Client: The target is dihydrofolate reductase, with this sequence: MTTATHPAISMIVARSRNHVIGRDNQMPWKISADLQFFKKVTMGHPVIMGRKTWESIGRPLPGRRNIVVSRNADLQLTGAEVVNSLDAALASLSEFPRVFVIGGEQLFTQAFPKADRLYITEIDIDVEGGDTFFAVPNESEWKEVERTPASEDGVTFSFLTLERK

The starting minibinder is: GEEIEEKLIDAFYDYAKKKVKEPIAFRILFVLFLEEFLDKAEELEDEDQLEEFVESFIEYLKENKEASNDEVEEWLEKKVEELREKYQ

The predicted pose of the binder on its target:
Amino acid sequence: MTTATHPAISMIVARSRNHVIGRDNQMPWKISADLQFFKKVTMGHPVIMGRKTWESIGRPLPGRRNIVVSRNADLQLTGAEVVNSLDAALASLSEFPRVFVIGGEQLFTQAFPKADRLYITEIDIDVEGGDTFFAVPNESEWKEVERTPASEDGVTFSFLTLERK
Amino acid sequence: GEEIEEKLIDAFYDYAKKKVKEPIAFRILFVLFLEEFLDKAEELEDEDQLEEFVESFIEYLKENKEASNDEVEEWLEKKVEELREKYQ
Repeated sequence: MTTATHPAISMIVARSRNHVIGRDNQMPWKISADLQFFKKVTMGHPVIMGRKTWESIGRPLPGRRNIVVSRNADLQLTGAEVVNSLDAALASLSEFPRVFVIGGEQLFTQAFPKADRLYITEIDIDVEGGDTFFAVPNESEWKEVERTPASEDGVTFSFLTLERK
Repeated sequence: GEEIEEKLIDAFYDYAKKKVKEPIAFRILFVLFLEEFLDKAEELEDEDQLEEFVESFIEYLKENKEASNDEVEEWLEKKVEELREKYQ
């Protein structure tokens, strides 16, 4: 086995104070600064996503190498590379120092044990009726290395960077 | 400014909820549309052009909730060309 066989892995997610990331297939807040943050931190890095995420956006994210994980690796997607597993994606990206797993939920579950950095936008609201969540298991294993507070339209939020200890 | 921005975001939300297959993708689709919208808006130099562009896009999204993401991009490109010719 070669040393340093895959890039470092970041995950990026936006969540409410009570850890909701979705309700009724929607994002339950409207914070435009968060969208700019997503672009800023991912630009120039490969992004890895599941097939449902790709089907929702229908086009590659510009300036970023787009990798789609699907059990049907024979799919041909214009502007994206299809692989059959997260490990296959990582193997194909050995030249990059860091990659971003951007969703969905199943891919987050697979990536979390391998990730060394989390970019979390934490919106200071409690969302009732959330159906999709992201919590950080074993928070003691992670160190908050950066926190940037902000506000928009009367809603406060923070951009957090966590690194695995 | 902020009132028209809020209307645009609301129109996008109504459009996007028919397209998204999972919640995390909503944010990513929004990022993509914002990037595309801003790229086309930069081609307009006149405040009146920009105002009409934004208002037209809001109306387009309200009336075309079934349009594909490719159709939206094509509409944006065509609308910018139209506005540049109208205000020459």

Consultant: All structures here, and whether each mutation helps or hurts binding, are computed predictions that no measurement has confirmed.

Client: What does Val20→Thr do, in the loop after the binder's first helix?

Consultant: It gives a poorer predicted binder, so the starting design remains the incumbent. Val20's backbone hydrogen-bonds to target Asn25, whereas threonine rests against target Ser56 without that bond. The more polar side chain may shift the loop.

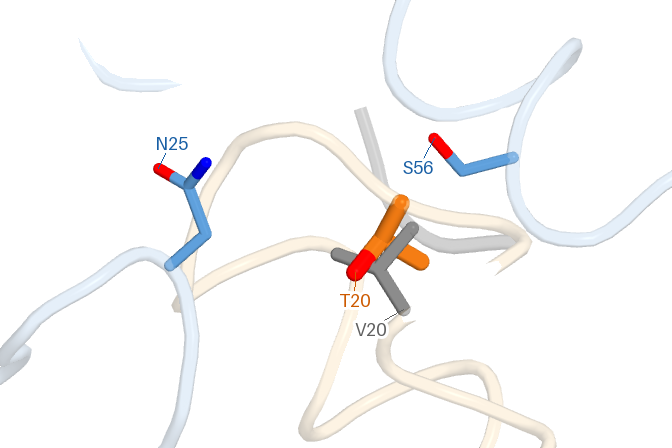
Val20→Thr near target Asn25 and Ser56, with the old side chain gray, the new one orange and target residues blue. Only one of the repeated predictions is pictured each time, with dashes for its possible hydrogen bonds; the description keeps to bonds found in a majority of the models.

Client: And Glu22→Ser, in the same loop?

Consultant: This variant is expected to be a stronger binder and becomes the incumbent. Glutamate touches target Lys52 and hydrogen-bonds to Asn25 and Thr53, while serine only grazes Asn25. However, binder Pro23, Ile24 and Phe30 gain contacts with target Ile21, Glu105 and Met27, respectively. Perhaps a small, neutral residue lets the second helix settle better.

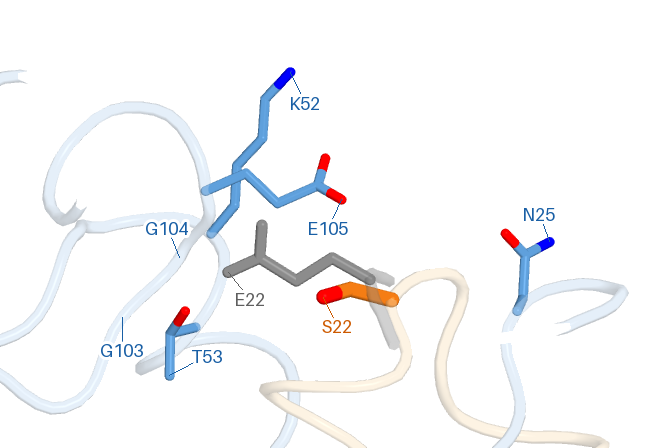
Glu22→Ser with target Asn25, Lys52, Thr53 and Glu105.

Client: What about Val20→Leu + Glu36→Met, in the loop and second helix?

Consultant: The pair makes a poorer predicted binder and is dropped. Leucine touches target Ser56, as the incumbent's valine does, but methionine loses Glu36's salt bridge to target Arg59. The missing charge is a plausible cause, though neither mutation is tested alone.

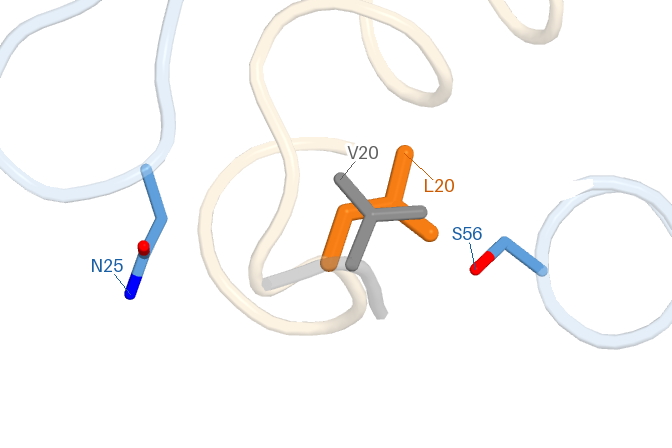
Val20→Leu with target Asn25 and Ser56.

Client: How does Val20→Ser + Arg27→Ile fare?

Consultant: It is expected to be a far weaker binder, so the incumbent stays. Arg27, on the second helix, lies against target Val13, Ala14 and Met27 and forms a salt bridge with Asp34, which isoleucine cannot do. The variant cannot be placed reliably on the target, so its contacts are unknown.

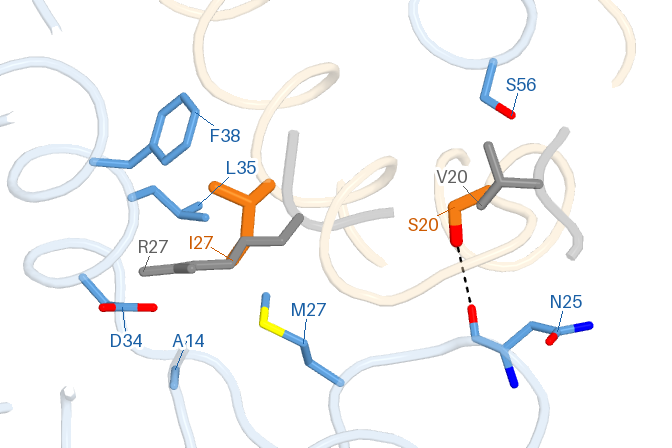
Val20→Ser + Arg27→Ile with target Ala14, Met27, Asp34 and Ser56.

Client: And Arg27→Met alone?

Consultant: That is a far poorer predicted binder and is discarded. Again, no trustworthy bound arrangement emerges, and this time replacing arginine is enough. Methionine is long but neutral, which suggests that the charge pairing with target Asp34 matters.

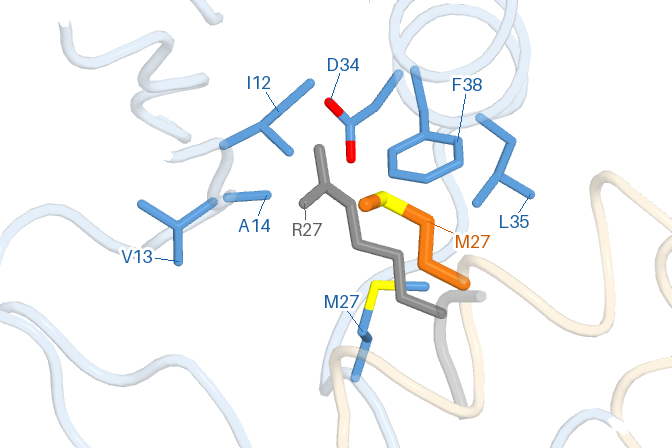
Arg27→Met with target Val13, Ala14, Met27 and Asp34.

Client: What happens with Phe30→Met, a turn further along?

Consultant: The result is a better predicted binder and the new incumbent. Phenylalanine touches target Met27 and Leu35, while methionine keeps only Leu35. A flexible hydrophobic chain may fit more comfortably than a rigid ring, but the contacts alone don't explain the gain.

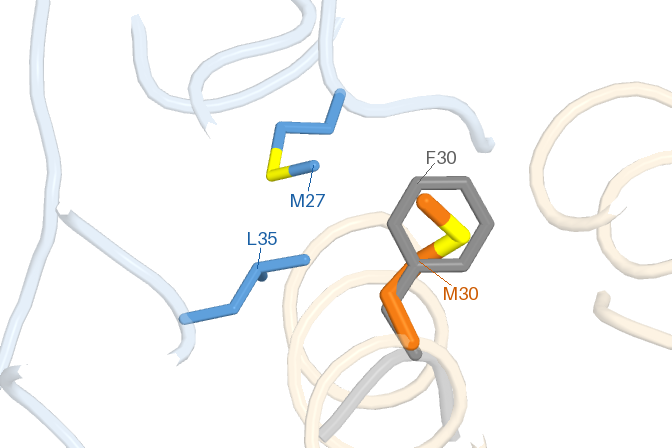
Phe30→Met with target Met27 and Leu35.

Client: How about Glu35→Asp, on the same helix?

Consultant: It is expected to be a weaker binder, so Glu35 stays. Glutamate lies against target Lys39 and Pro62 and forms a salt bridge with Arg64. Aspartate pairs with Lys39 instead. Being one carbon shorter, it probably spans this basic patch less comfortably.

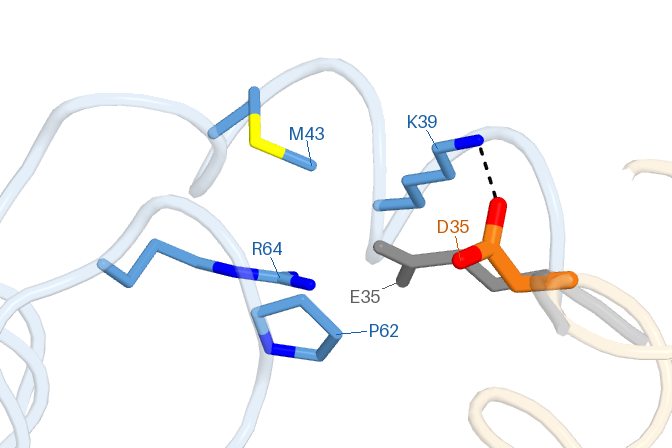
Glu35→Asp with target Lys39, Pro62 and Arg64.

Client: What does Ile28→Val do?

Consultant: Predicted binding is about the same, and the incumbent stands. Both side chains nestle among target Phe38, Ile57, Leu61 and Ile102, and valine also touches Thr53. This hydrophobic pocket seems to accept either branched residue from the second helix.

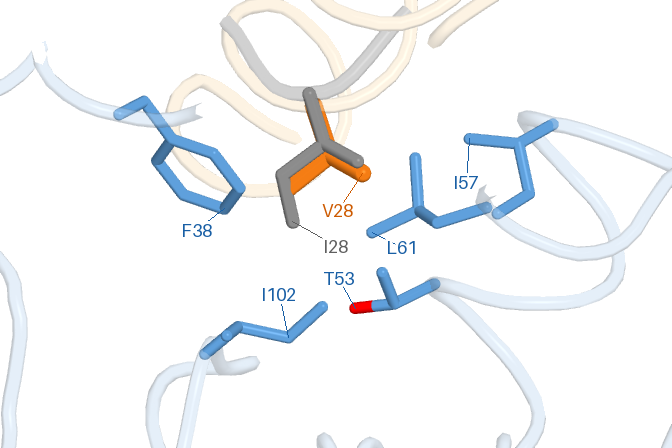
Ile28→Val with target Phe38, Thr53, Ile57, Leu61 and Ile102.

Client: And Met30→Gln + Glu35→Asp?

Consultant: Together they give a poorer predicted binder, and neither is kept. Glutamine preserves methionine's contact with target Leu35, while aspartate again trades the salt bridge with target Arg64 for one with Lys39. Since Glu35→Asp is unfavorable alone, glutamine's own effect is unclear.

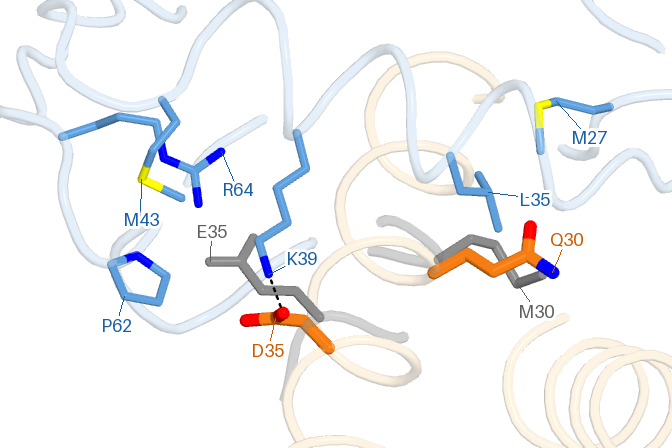
Met30→Gln + Glu35→Asp with target Leu35, Lys39 and Arg64.

Client: What about Glu6→Lys, on the first helix?

Consultant: Expected binding hardly changes, so Glu6 remains. Glutamate sits near the like-charged target Asp153, and lysine only brushes that residue. Reversing the charge should relieve repulsion, but the contact appears too peripheral to matter.

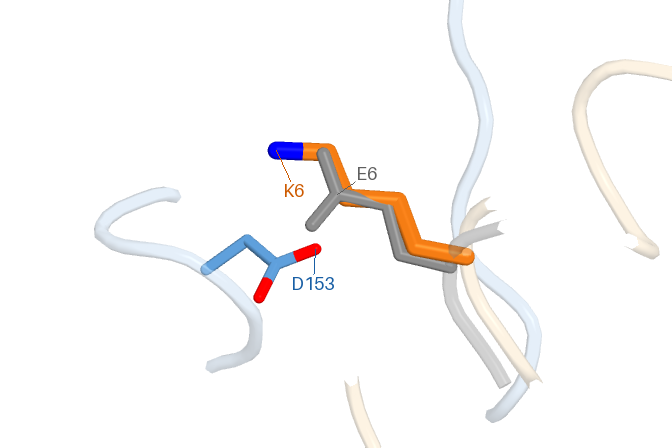
Glu6→Lys with target Asp153.

Client: How does Lys21→Phe + Arg27→Met turn out?

Consultant: It is a far poorer predicted binder and is set aside. Either residue at loop position 21 merely skims target Asn25. The binder's new methionine touches target Met27, Leu35 and Phe38 but lacks arginine's contacts with Val13, Ala14 and Asp34. As Arg27→Met alone also suggests, hydrophobic packing seems no substitute for that salt bridge.

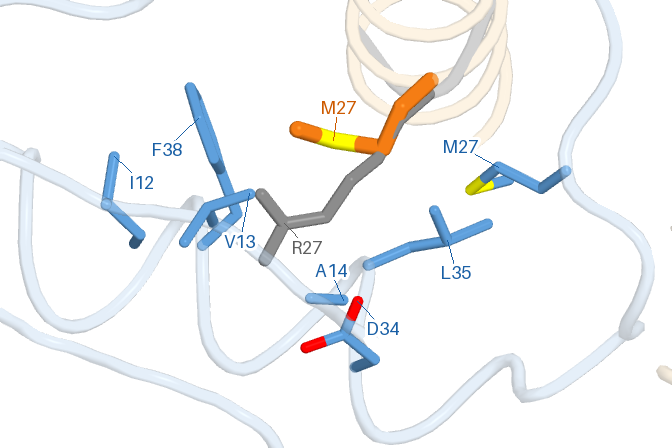
Arg27→Met with target Met27, Asp34, Leu35 and Phe38.

Client: And Phe33→Met + Glu36→Asp, both on the second helix?

Consultant: This pair is expected to make a stronger binder, and it becomes the incumbent. Phe33 only grazes target Arg59, and methionine makes no lasting target contact. Aspartate keeps glutamate's salt bridge to Arg59. Elsewhere, binder Lys21 settles against target Asn25, while binder Asn69 loses a hydrogen bond to target Ser56. These shifts don't clearly explain the gain, and neither mutation can take sole credit.

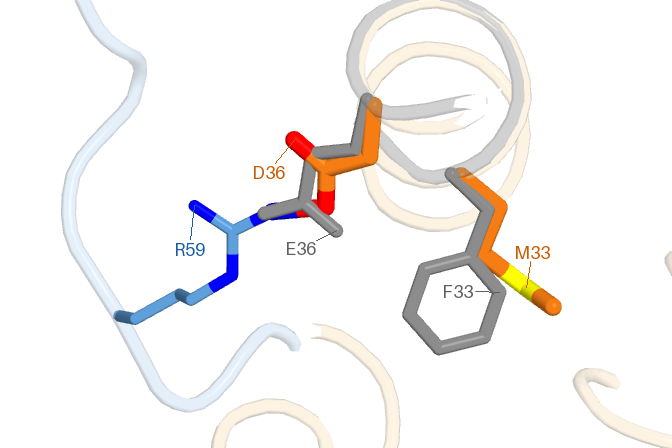
Phe33→Met + Glu36→Asp with target Arg59.

Client: What does Val20→Ala do in the loop?

Consultant: It is a comparable predicted binder, so valine stays. Alanine nearly loses valine's contact with target Ser56. Meanwhile, binder Lys21 leaves target Asn25, forms a salt bridge with Glu55 and hydrogen-bonds through its backbone to Ser56. The gains and losses may cancel.

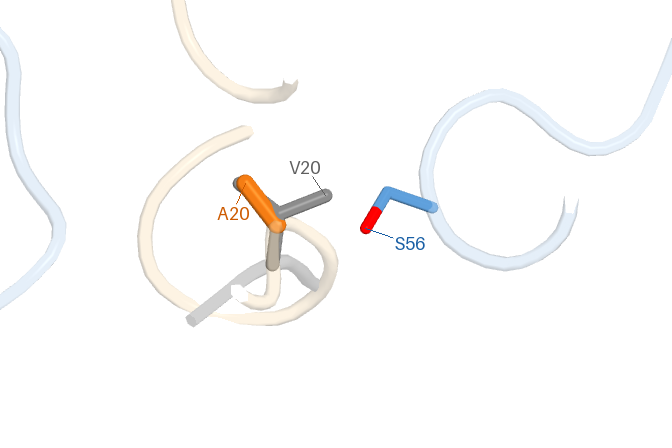
Val20→Ala with target Ser56.

Client: And Glu6→Lys on the present incumbent?

Consultant: Predicted binding is again essentially unchanged, and the mutation is not adopted. Here glutamate has no persistent target contact, while lysine rests against target Asp153, apparently to little effect.

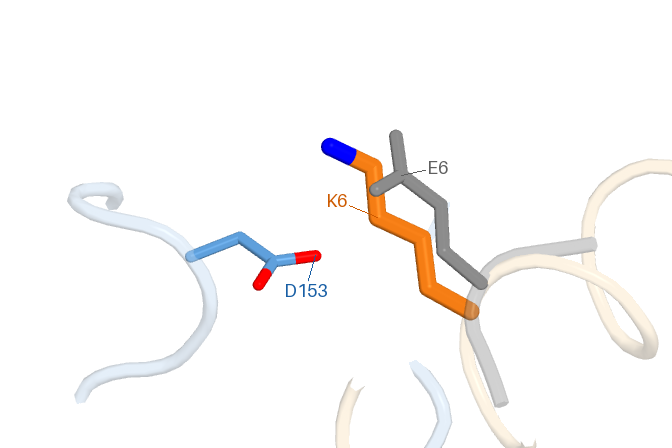
Glu6→Lys beside target Asp153.

Client: How about Ala25→Ser + Glu35→Asp, on the second helix?

Consultant: A weaker binder is expected, so the incumbent holds. Serine hydrogen-bonds to target Thr53, where alanine simply packs. Aspartate now pairs with both target Lys39 and Arg64, but binder Leu32 loses contact with target Pro62. A lost salt bridge therefore cannot explain every Asp35 result. The shorter chain may reach Arg64 at the expense of nearby packing, though serine could contribute too.

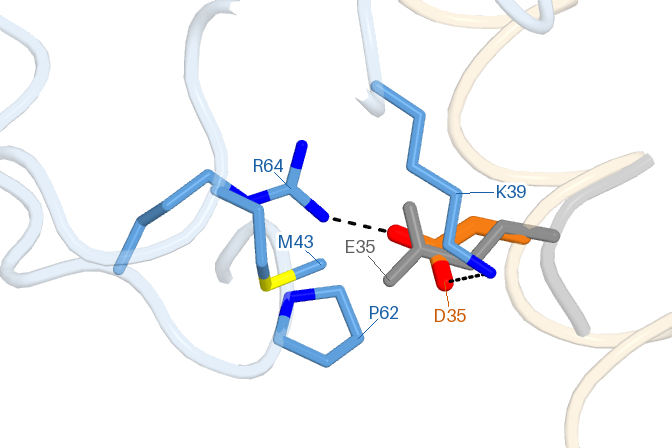
Glu35→Asp with target Lys39, Met43, Pro62 and Arg64.

Client: What happens with Leu29→Phe, on that helix?

Consultant: It is neither a better nor a poorer predicted binder, and leucine stays. Both residues lie against target Ile57. Binder Leu32 shifts from target Pro62 to Ile57, and binder Val20 leaves target Ser56. The ring seems to be accommodated without net benefit.

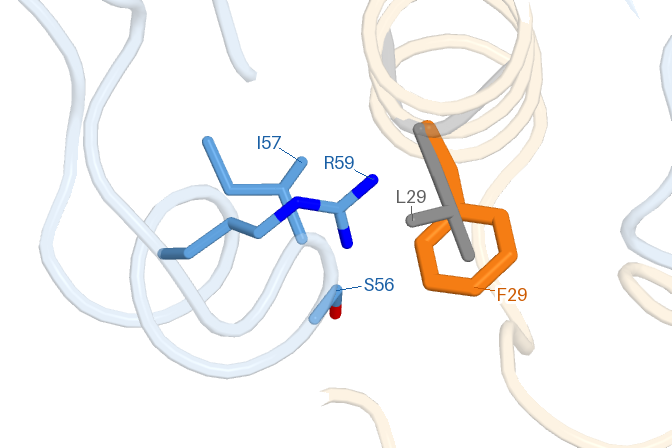
Leu29→Phe with target Ser56, Ile57 and Arg59.

Client: And Ala25→Gly + Glu35→Asp?

Consultant: That variant is a poorer predicted binder and is not kept. Glycine gives up alanine's packing against target Thr53 and only brushes Ser56 and Ile57. Aspartate pairs with target Lys39 and Arg64, while binder Leu32 again loses target Pro62. Glycine also tends to destabilize helices, but its share cannot be separated from aspartate's.

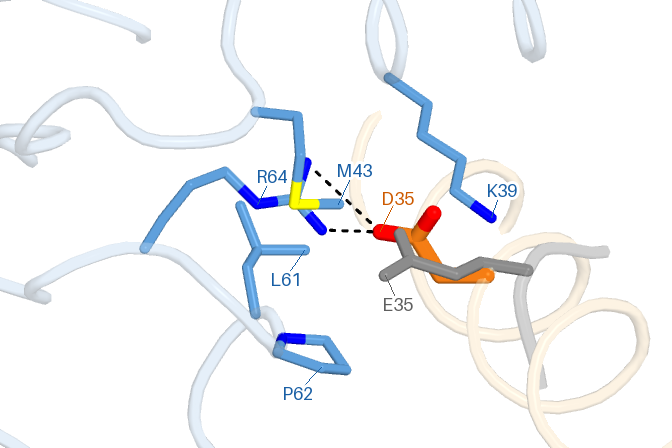
Glu35→Asp with target Lys39, Leu61, Pro62 and Arg64.

Client: Which design is best overall?

Consultant: The incumbent carrying Glu22→Ser + Phe30→Met + Phe33→Met + Glu36→Asp, a far better predicted binder than the starting design. Its sequence is: GEEIEEKLIDAFYDYAKKKVKSPIAFRILMVLMLEDFLDKAEELEDEDQLEEFVESFIEYLKENKEASNDEVEEWLEKKVEELREKYQ

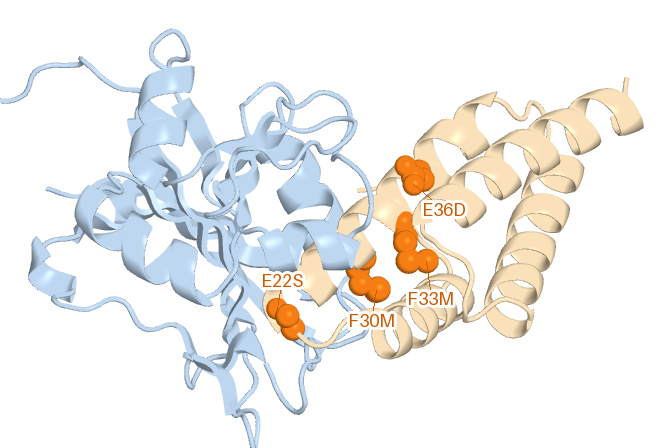
The final complex, with the target pale blue, the binder pale orange and side chains that differ from the start as orange spheres.

Client: What does this target want from a binder?

Consultant: The predictions favor an interface carried by the binder's second helix, with Arg27 paired to target Asp34. Around it go hydrophobic residues: binder Ile24 against target Phe108, a branched residue at 28 in the pocket by target Phe38 and Leu61, and binder Met30, Val31 and Leu34 over target Leu35.

They also favor acids facing the target's basic residues: binder Glu35 for Arg64, Asp36 and Glu73 for Arg59, and Asp10 for Lys30. In the binder's loop, serine is preferred to glutamate at 22, and valine or alanine suits 20. Position 6 tolerates either charge, and 29 takes leucine or phenylalanine.

Above all, the predictions argue against replacing binder Arg27. They also disfavor threonine at 20, shortening Glu35 and, less certainly, removing the charge at 36.